The target is a glutaredoxin family protein from a Candidatus Bathyarchaeota archaeon. Its binding site combines an N-terminal stretch, strands bearing hydrophobic side chains, several acidic loop residues and part of a helix.

Target sequence: MGELITVRVEGERSEHGVFVFALSTCGWCKRTKEFLRENDVAFEYVDVDKCTMDEKREVGRILKERDVPLGFPVTIVDDEVVISGFKPDEFREALGL

The binder is a 125-residue nanobody that starts as: QVQLQESGGGLVQAGGSLRLSCAASGRTISTYSMGWFRKAPGKEREFVAAIRGPLGVTYYADSVKGRFAFSRDNAKNTVYLQMNSLKPEDTAVYYCVANRFLSGRLSDEDNFDYWGQGTQVTVSS

Every structure and outcome here comes from computational prediction, and no binding has been measured. Residues are numbered sequentially along each chain, without an antibody numbering scheme. All mutations are in the binder, and each trial is built on and compared with the best design so far.

At the start, the binder's CDR3 loop follows target E3, T6 and R8, largely through backbone hydrogen bonds. In CDR2, R52 forms a salt bridge with target E44, while L55 rests against target F19 and F21.

## Trial 1: P54->S

Is it true that P54->S would favor binding, relative to the starting design?

Yes, and the predicted gain is large. This CDR2 position still touches target G17 and adds a backbone hydrogen bond with target D79. Other contacts shift: binder T31 trades target H16 for D78, binder R52 reaches target F19, and binder R72 loses its salt bridge to target D79. Removing proline's rigid ring may let the loop settle better. The mutation is carried forward.

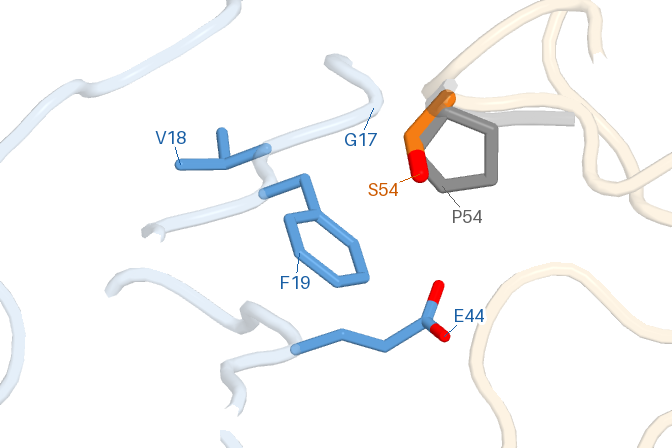
P54->S beside target G17, V18, F19 and E44, with the old side chain gray, the new one orange and target residues blue. Each close-up shows one of several predicted models, with close polar atoms joined by dashes; some don't hold up in repeat predictions, and the text doesn't count them.

## Trial 2: R100->E

Is the R100->E variant likely to gain or lose affinity?

It is predicted to lose a great deal. In CDR3, R100 hydrogen-bonds to the backbone of target S14 and E15, whereas the variant cannot be placed reliably. Glutamate's side chain cannot donate those bonds and may be repelled by target E15.

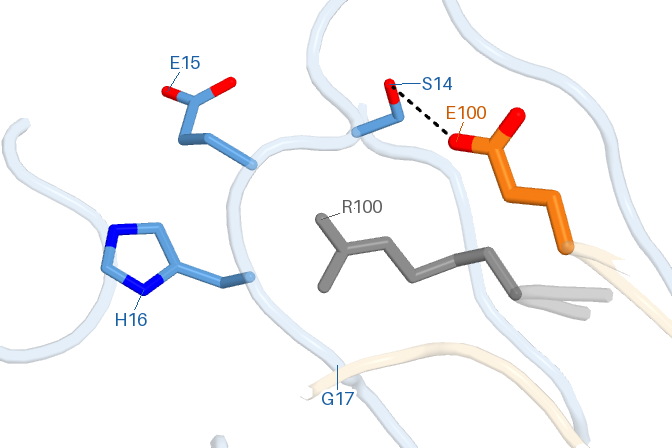
R100->E beside the target loop from S14 to G17.

## Trial 3: T31->K and Y59->D

Are T31->K and Y59->D together enhancing, neutral or detrimental for affinity?

Strongly detrimental, in a prediction that yields no dependable complex. Beforehand, T31 in CDR1 touches target G17 and D78, while Y59 in CDR2 lies against target E3 and hydrogen-bonds to target E58. Aspartate may repel those glutamates, or lysine may be too long; the pair does not separate these possibilities.

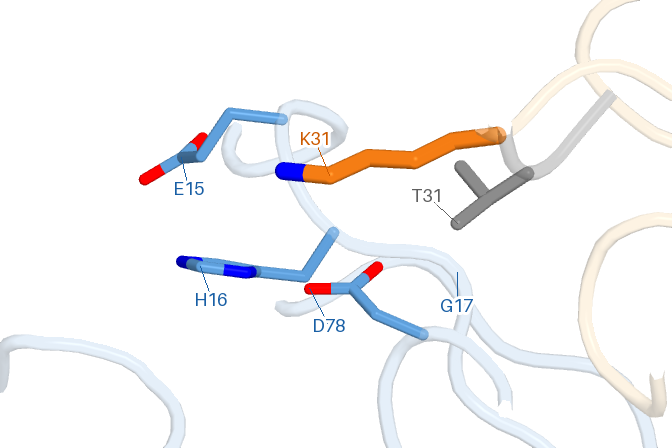
T31->K with target E15, H16, G17 and D78.

## Trial 4: L102->N and R105->K

Is the variant with L102->N and R105->K an improvement or a regression?

A large regression in predicted binding, leaving the binder's placement uncertain. In CDR3, the backbone of L102 bonds to target T6 and R8, and R105 touches target E3 and I5 while forming a salt bridge with target E55. Either substitution could unsettle this stretch.

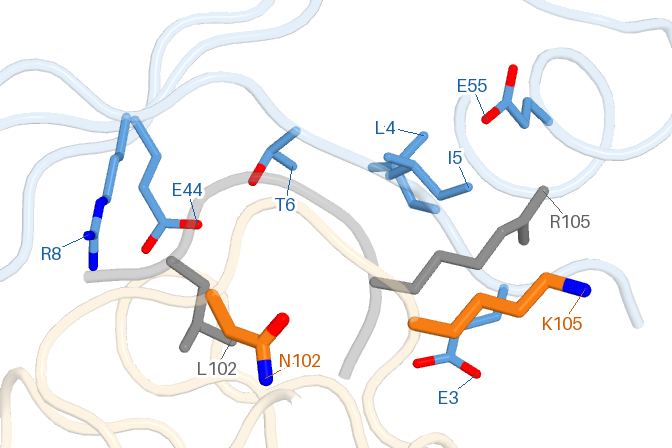
L102->N and R105->K among target E3, I5, T6, R8 and E55.

## Trial 5: V57->A and G104->D

Do V57->A and G104->D make a stronger binder?

No, a far weaker one is predicted, with no clear binding arrangement. V57 in CDR2 contacts target I62, and G104 in CDR3 pairs its backbone with target T6. Alanine offers less hydrophobic surface, and aspartate may obstruct the close approach that glycine allows.

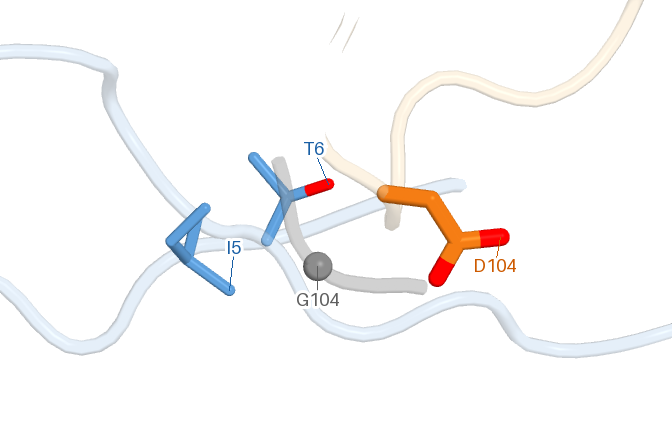
G104->D next to target I5 and T6.

## Trial 6: V57->I and L102->M

Is it true that V57->I with L102->M would favor binding?

No, the pair is predicted to disfavor it. Binder I57 still meets target I62, but M102 loses the backbone bonds to target T6 and R8 and only grazes target R8 and E44. Binder R52 and F101 also lose some packing. A displaced CDR3 is plausible, though neither mutation is tested alone.

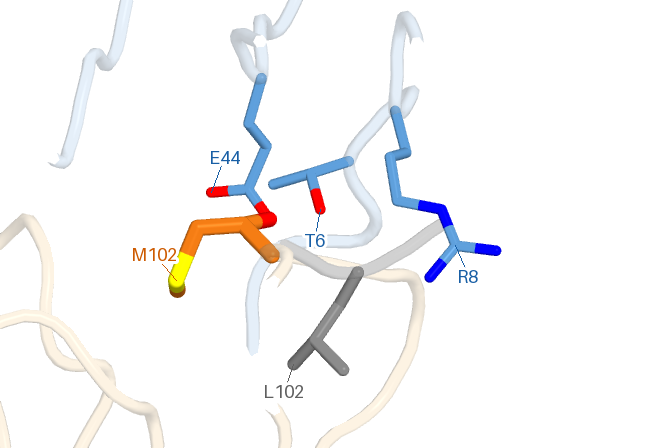
L102->M near target T6, R8 and E44.

## Trial 7: R52->L and V57->S

Is affinity likely to rise or fall with R52->L and V57->S?

It is expected to fall steeply, and no trustworthy complex emerges. Binder R52 forms salt bridges with target E3 and E44 and hydrogen bonds with target L4 and T6, all beyond a leucine side chain. Serine also puts a polar group where valine meets target I62, so both changes may contribute.

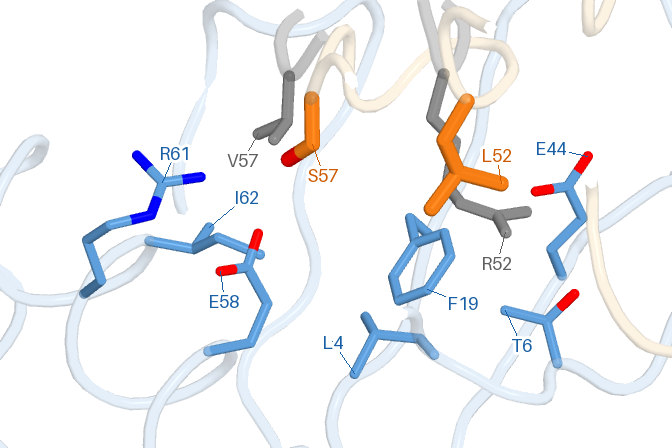
R52->L and V57->S with target L4, T6, F19, E44 and I62.

## Trial 8: S54->A and G104->D

Is the effect of S54->A with G104->D enhancing, neutral or detrimental?

Severely detrimental to computed affinity, with the interface unresolved. Both original residues bond through their backbones, S54 to target D79 and G104 to target T6. G104->D also appears in trial 5, which casts suspicion on it without isolating it.

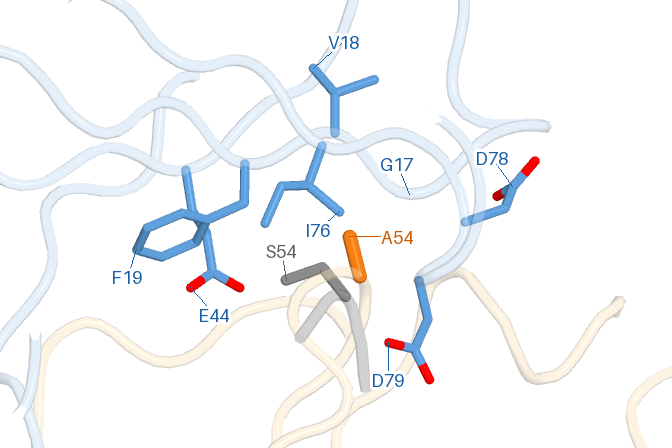
S54->A among target G17, F19, I76 and D79.

## Trial 9: S54->L

Is S54->L an improvement or a regression over the best design so far?

Neither; predicted binding is on par. Leucine keeps the contact with target G17 and adds target F19 and E44, but gives up the backbone bond to target D79. Binder R52, R100 and S107 also shed contacts. New packing may offset these losses, and the tie suggests that removing proline matters more than adding serine. S54 stays.

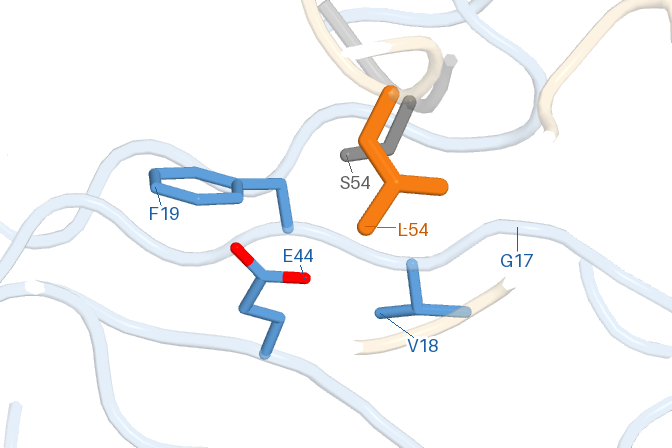
S54->L beside target G17, V18, F19 and E44.

## Trial 10: R100->K

Is the R100->K variant a stronger binder?

No, it is predicted to bind about as well. Lysine keeps the hydrogen bond to the backbone of target S14 but loses contact with target E15. Set against glutamate in trial 2, this suggests that a positive hydrogen-bond donor is enough. R100 stays.

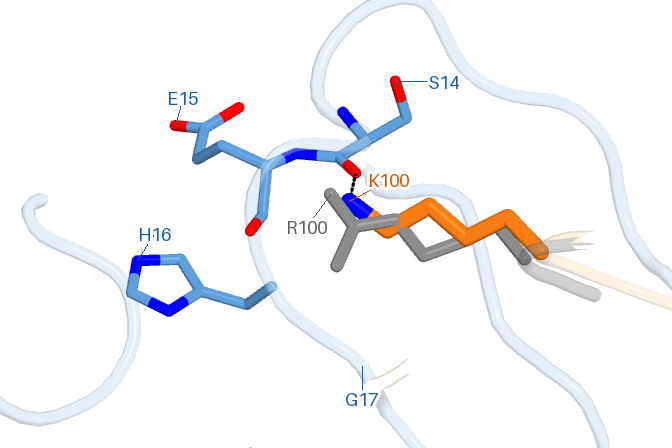
R100->K with target S14, E15, H16 and G17.

## Trial 11: R105->K

Is it true that R105->K would favor binding?

No, modelled binding suffers greatly, and the binder finds no reliable position. Lysine keeps the charge, so arginine's reach and broad, flat tip may be needed to bridge to target E55 while lying against target E3 and I5. This mutation could by itself account for trial 4, leaving the effect of L102->N unknown.

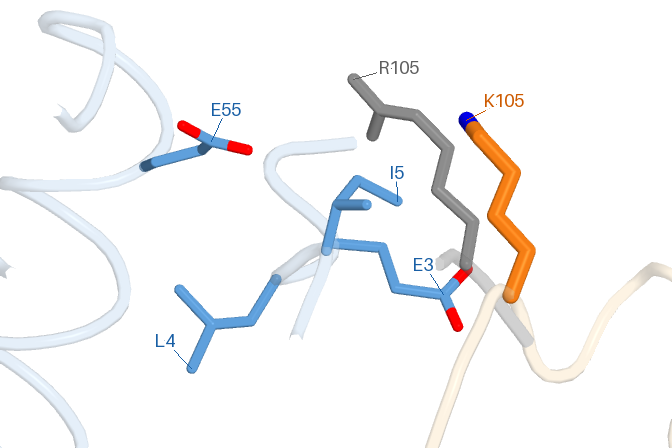
R105->K near target E3, L4, I5 and E55.

## Trial 12: R52->L and L102->I

Is the variant with R52->L and L102->I likely to gain or lose affinity?

A heavy loss is predicted, without a credible bound structure. Isoleucine could in principle keep the backbone bonds from binder L102 to target T6 and R8, but leucine cannot replace the salt bridges from R52 to target E3 and E44. R52->L, shared with trial 7, is the likelier cause, though it is not isolated.

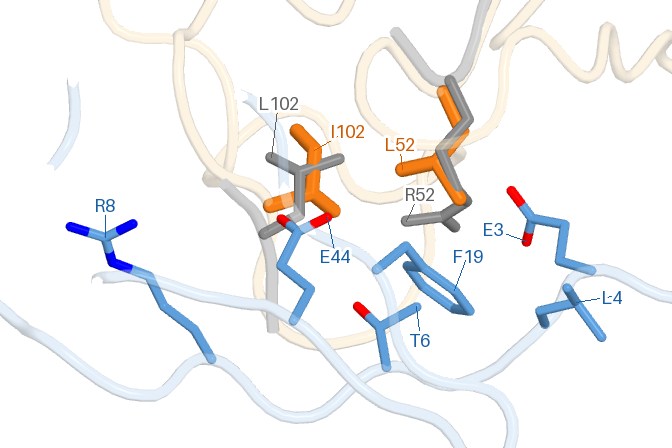
R52->L and L102->I among target E3, T6, R8, F19 and E44.

## Trial 13: T31->M

Is T31->M enhancing, neutral or detrimental for affinity?

Highly detrimental in the prediction, which is too uncertain to show new contacts. Compact threonine fits against target G17 and D78. Methionine is longer and lacks a hydroxyl, as does the lysine of trial 3, so this polar loop may prefer a small, polar neighbor.

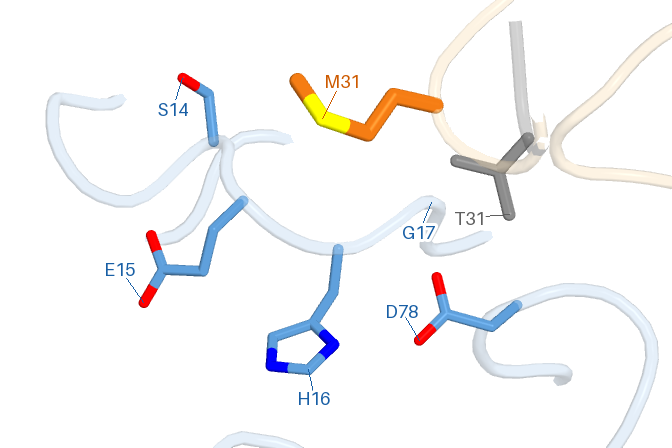
T31->M beside target S14 to G17 and D78.

## Trial 14: G53->F and L106->N

Do G53->F and L106->N bring an improvement or a regression?

A major regression in modelled binding, with no settled placement. G53 in CDR2 only brushes target D79, while L106 in CDR3 leans on target E3 and bonds to it through the backbone. Phenylalanine could crowd CDR2, or asparagine could loosen CDR3.

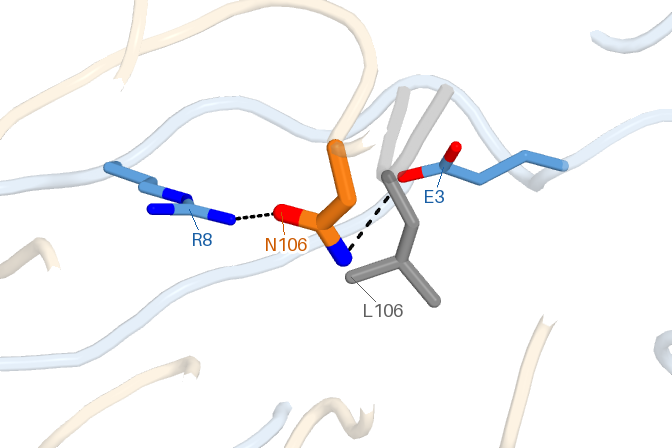
L106->N with target E3 and R8.

## Trial 15: S103->Y

Does S103->Y make a stronger binder?

No, it is predicted to be weaker. In CDR3, serine hydrogen-bonds to the backbone of target R8. Tyrosine instead contacts target F19, I62 and I76 and bonds to target E44 and D79, while binder R52 loses its hold on target T6 and F19. The ring seems to compete for the surface CDR2 uses, which may outweigh its new contacts.

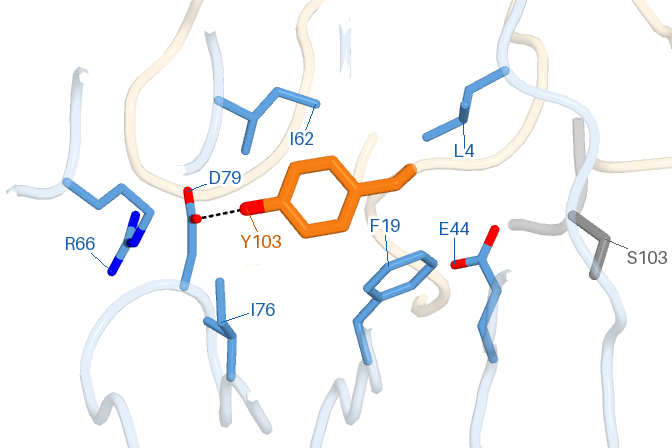
S103->Y near target F19, E44, I62, I76 and D79, with the old binder laid onto the new pose.

## Trial 16: L55->I and L102->I

Is it true that L55->I with L102->I would favor binding?

Yes, predicted binding improves. Binder I55 keeps its contacts with target F19, F21 and R66 and adds target I76. Binder I102 retains the backbone bond to target T6, though positions 101 to 103 lose their hydrogen bonds to target R8. The binder's framework R72 regains its salt bridge with target D79.

Isoleucine at 55 may fit the hydrophobic patch better, but the gain belongs to the pair. Both mutations are carried forward alongside P54->S.

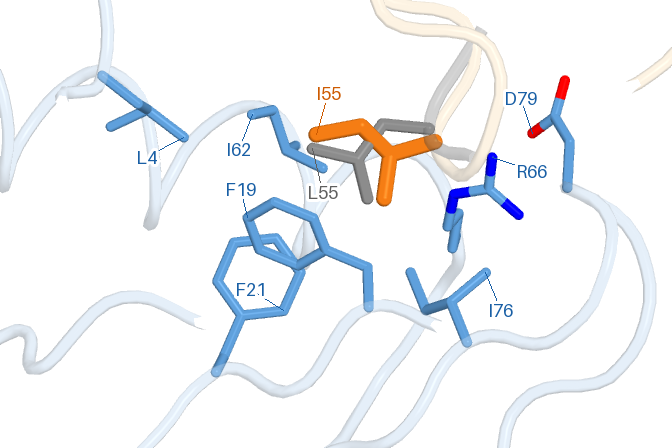
L55->I among target F19, F21, R66 and I76.

## Trial 17: R100->K

On this updated design, is R100->K likely to raise or lower affinity?

Likely neither; predicted affinity holds. Lysine again bonds to the backbone of target S14, while arginine's packing there and its contacts with target E15 disappear. Those extra contacts seem to contribute little. The best design so far keeps R100.

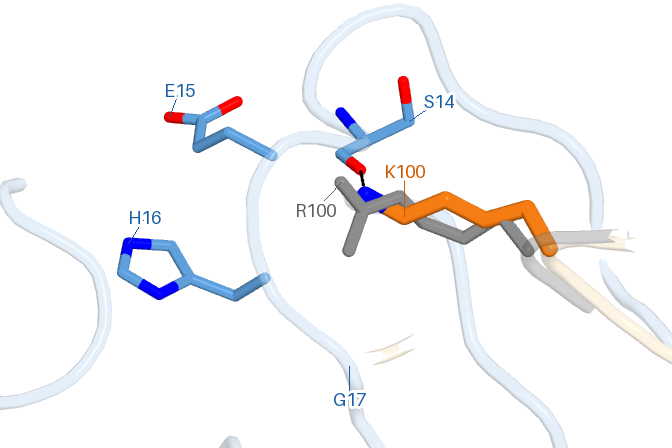
R100->K alongside target residues S14 to G17.

## Trial 18: V57->S and F101->H

Are V57->S and F101->H together enhancing, neutral or detrimental?

Detrimental to predicted affinity. Binder S57 still touches target I62. In CDR3, H101 keeps phenylalanine's contacts with target R8, A42, F43 and E44, loses target S14 and gains a backbone bond to target R8. These small changes do not explain the decline, though both new side chains are more polar and may cost more to bury.

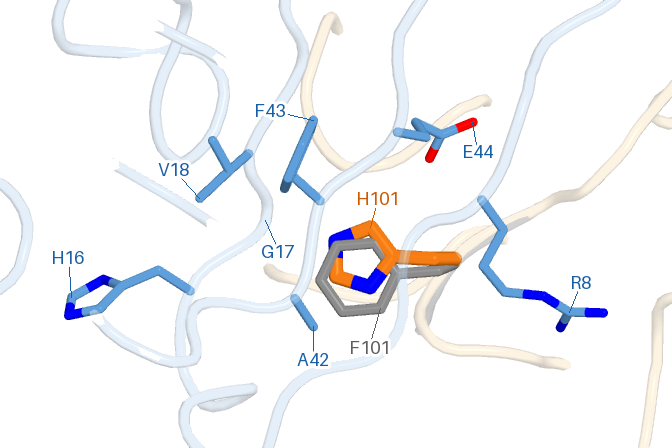
F101->H with target R8, A42, F43 and E44.

## Trial 19: I55->E and L106->Q

Is the variant with I55->E and L106->Q an improvement or a regression?

A large regression in expected binding, with no convincing complex. Binder I55 sits against target F19, F21 and I76, where burying a charge is probably costly. Binder L106 holds target E3 through a backbone bond that glutamine could in principle keep, but its share of the loss is unknown.

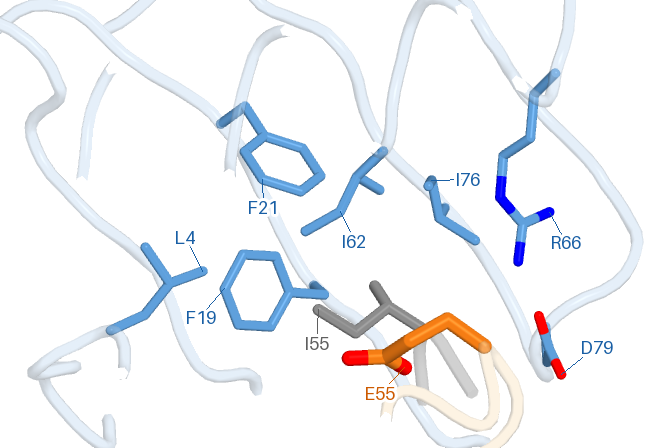
I55->E near target F19, F21, R66 and I76, with the variant laid onto the earlier design's pose.

## What this target wants

The overall best design comes from trial 16 and carries P54->S, L55->I and L102->I. It is predicted to bind far better than the start, with moderate confidence in the modelled interface.

Final sequence: QVQLQESGGGLVQAGGSLRLSCAASGRTISTYSMGWFRKAPGKEREFVAAIRGSIGVTYYADSVKGRFAFSRDNAKNTVYLQMNSLKPEDTAVYYCVANRFISGRLSDEDNFDYWGQGTQVTVSS

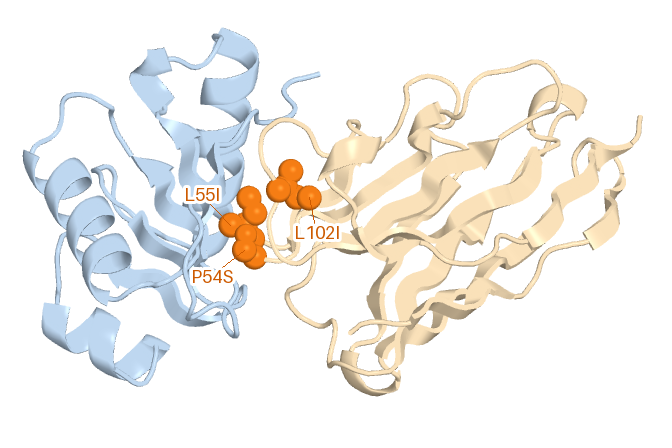
The whole final complex, with the target pale blue, the binder pale orange and side chains that differ from the start as orange spheres.

In the binder's CDR2, the predictions favor arginine at 52 facing target E44, serine or leucine over proline at 54, isoleucine at 55 against target F19, F21 and I76, and valine at 57 beside target I62. The preferences at 52, 55 and 57 are inferred from paired mutations. In CDR1, they favor compact threonine at 31.

In CDR3, they favor arginine or lysine at 100, serine over tyrosine at 103, and arginine over lysine at 105. Paired mutations also point to phenylalanine at 101, a branched hydrophobic residue at 102 and glycine at 104, with the loop's backbone running close along target E3 and T6.

The predictions argue against a negative charge at binder position 100, and probably at 55, 59 and 104, as well as added bulk at 31 or 103. Overall, they favor refining the fit of CDR2 while preserving the backbone bonds between CDR3 and the target's N-terminal stretch.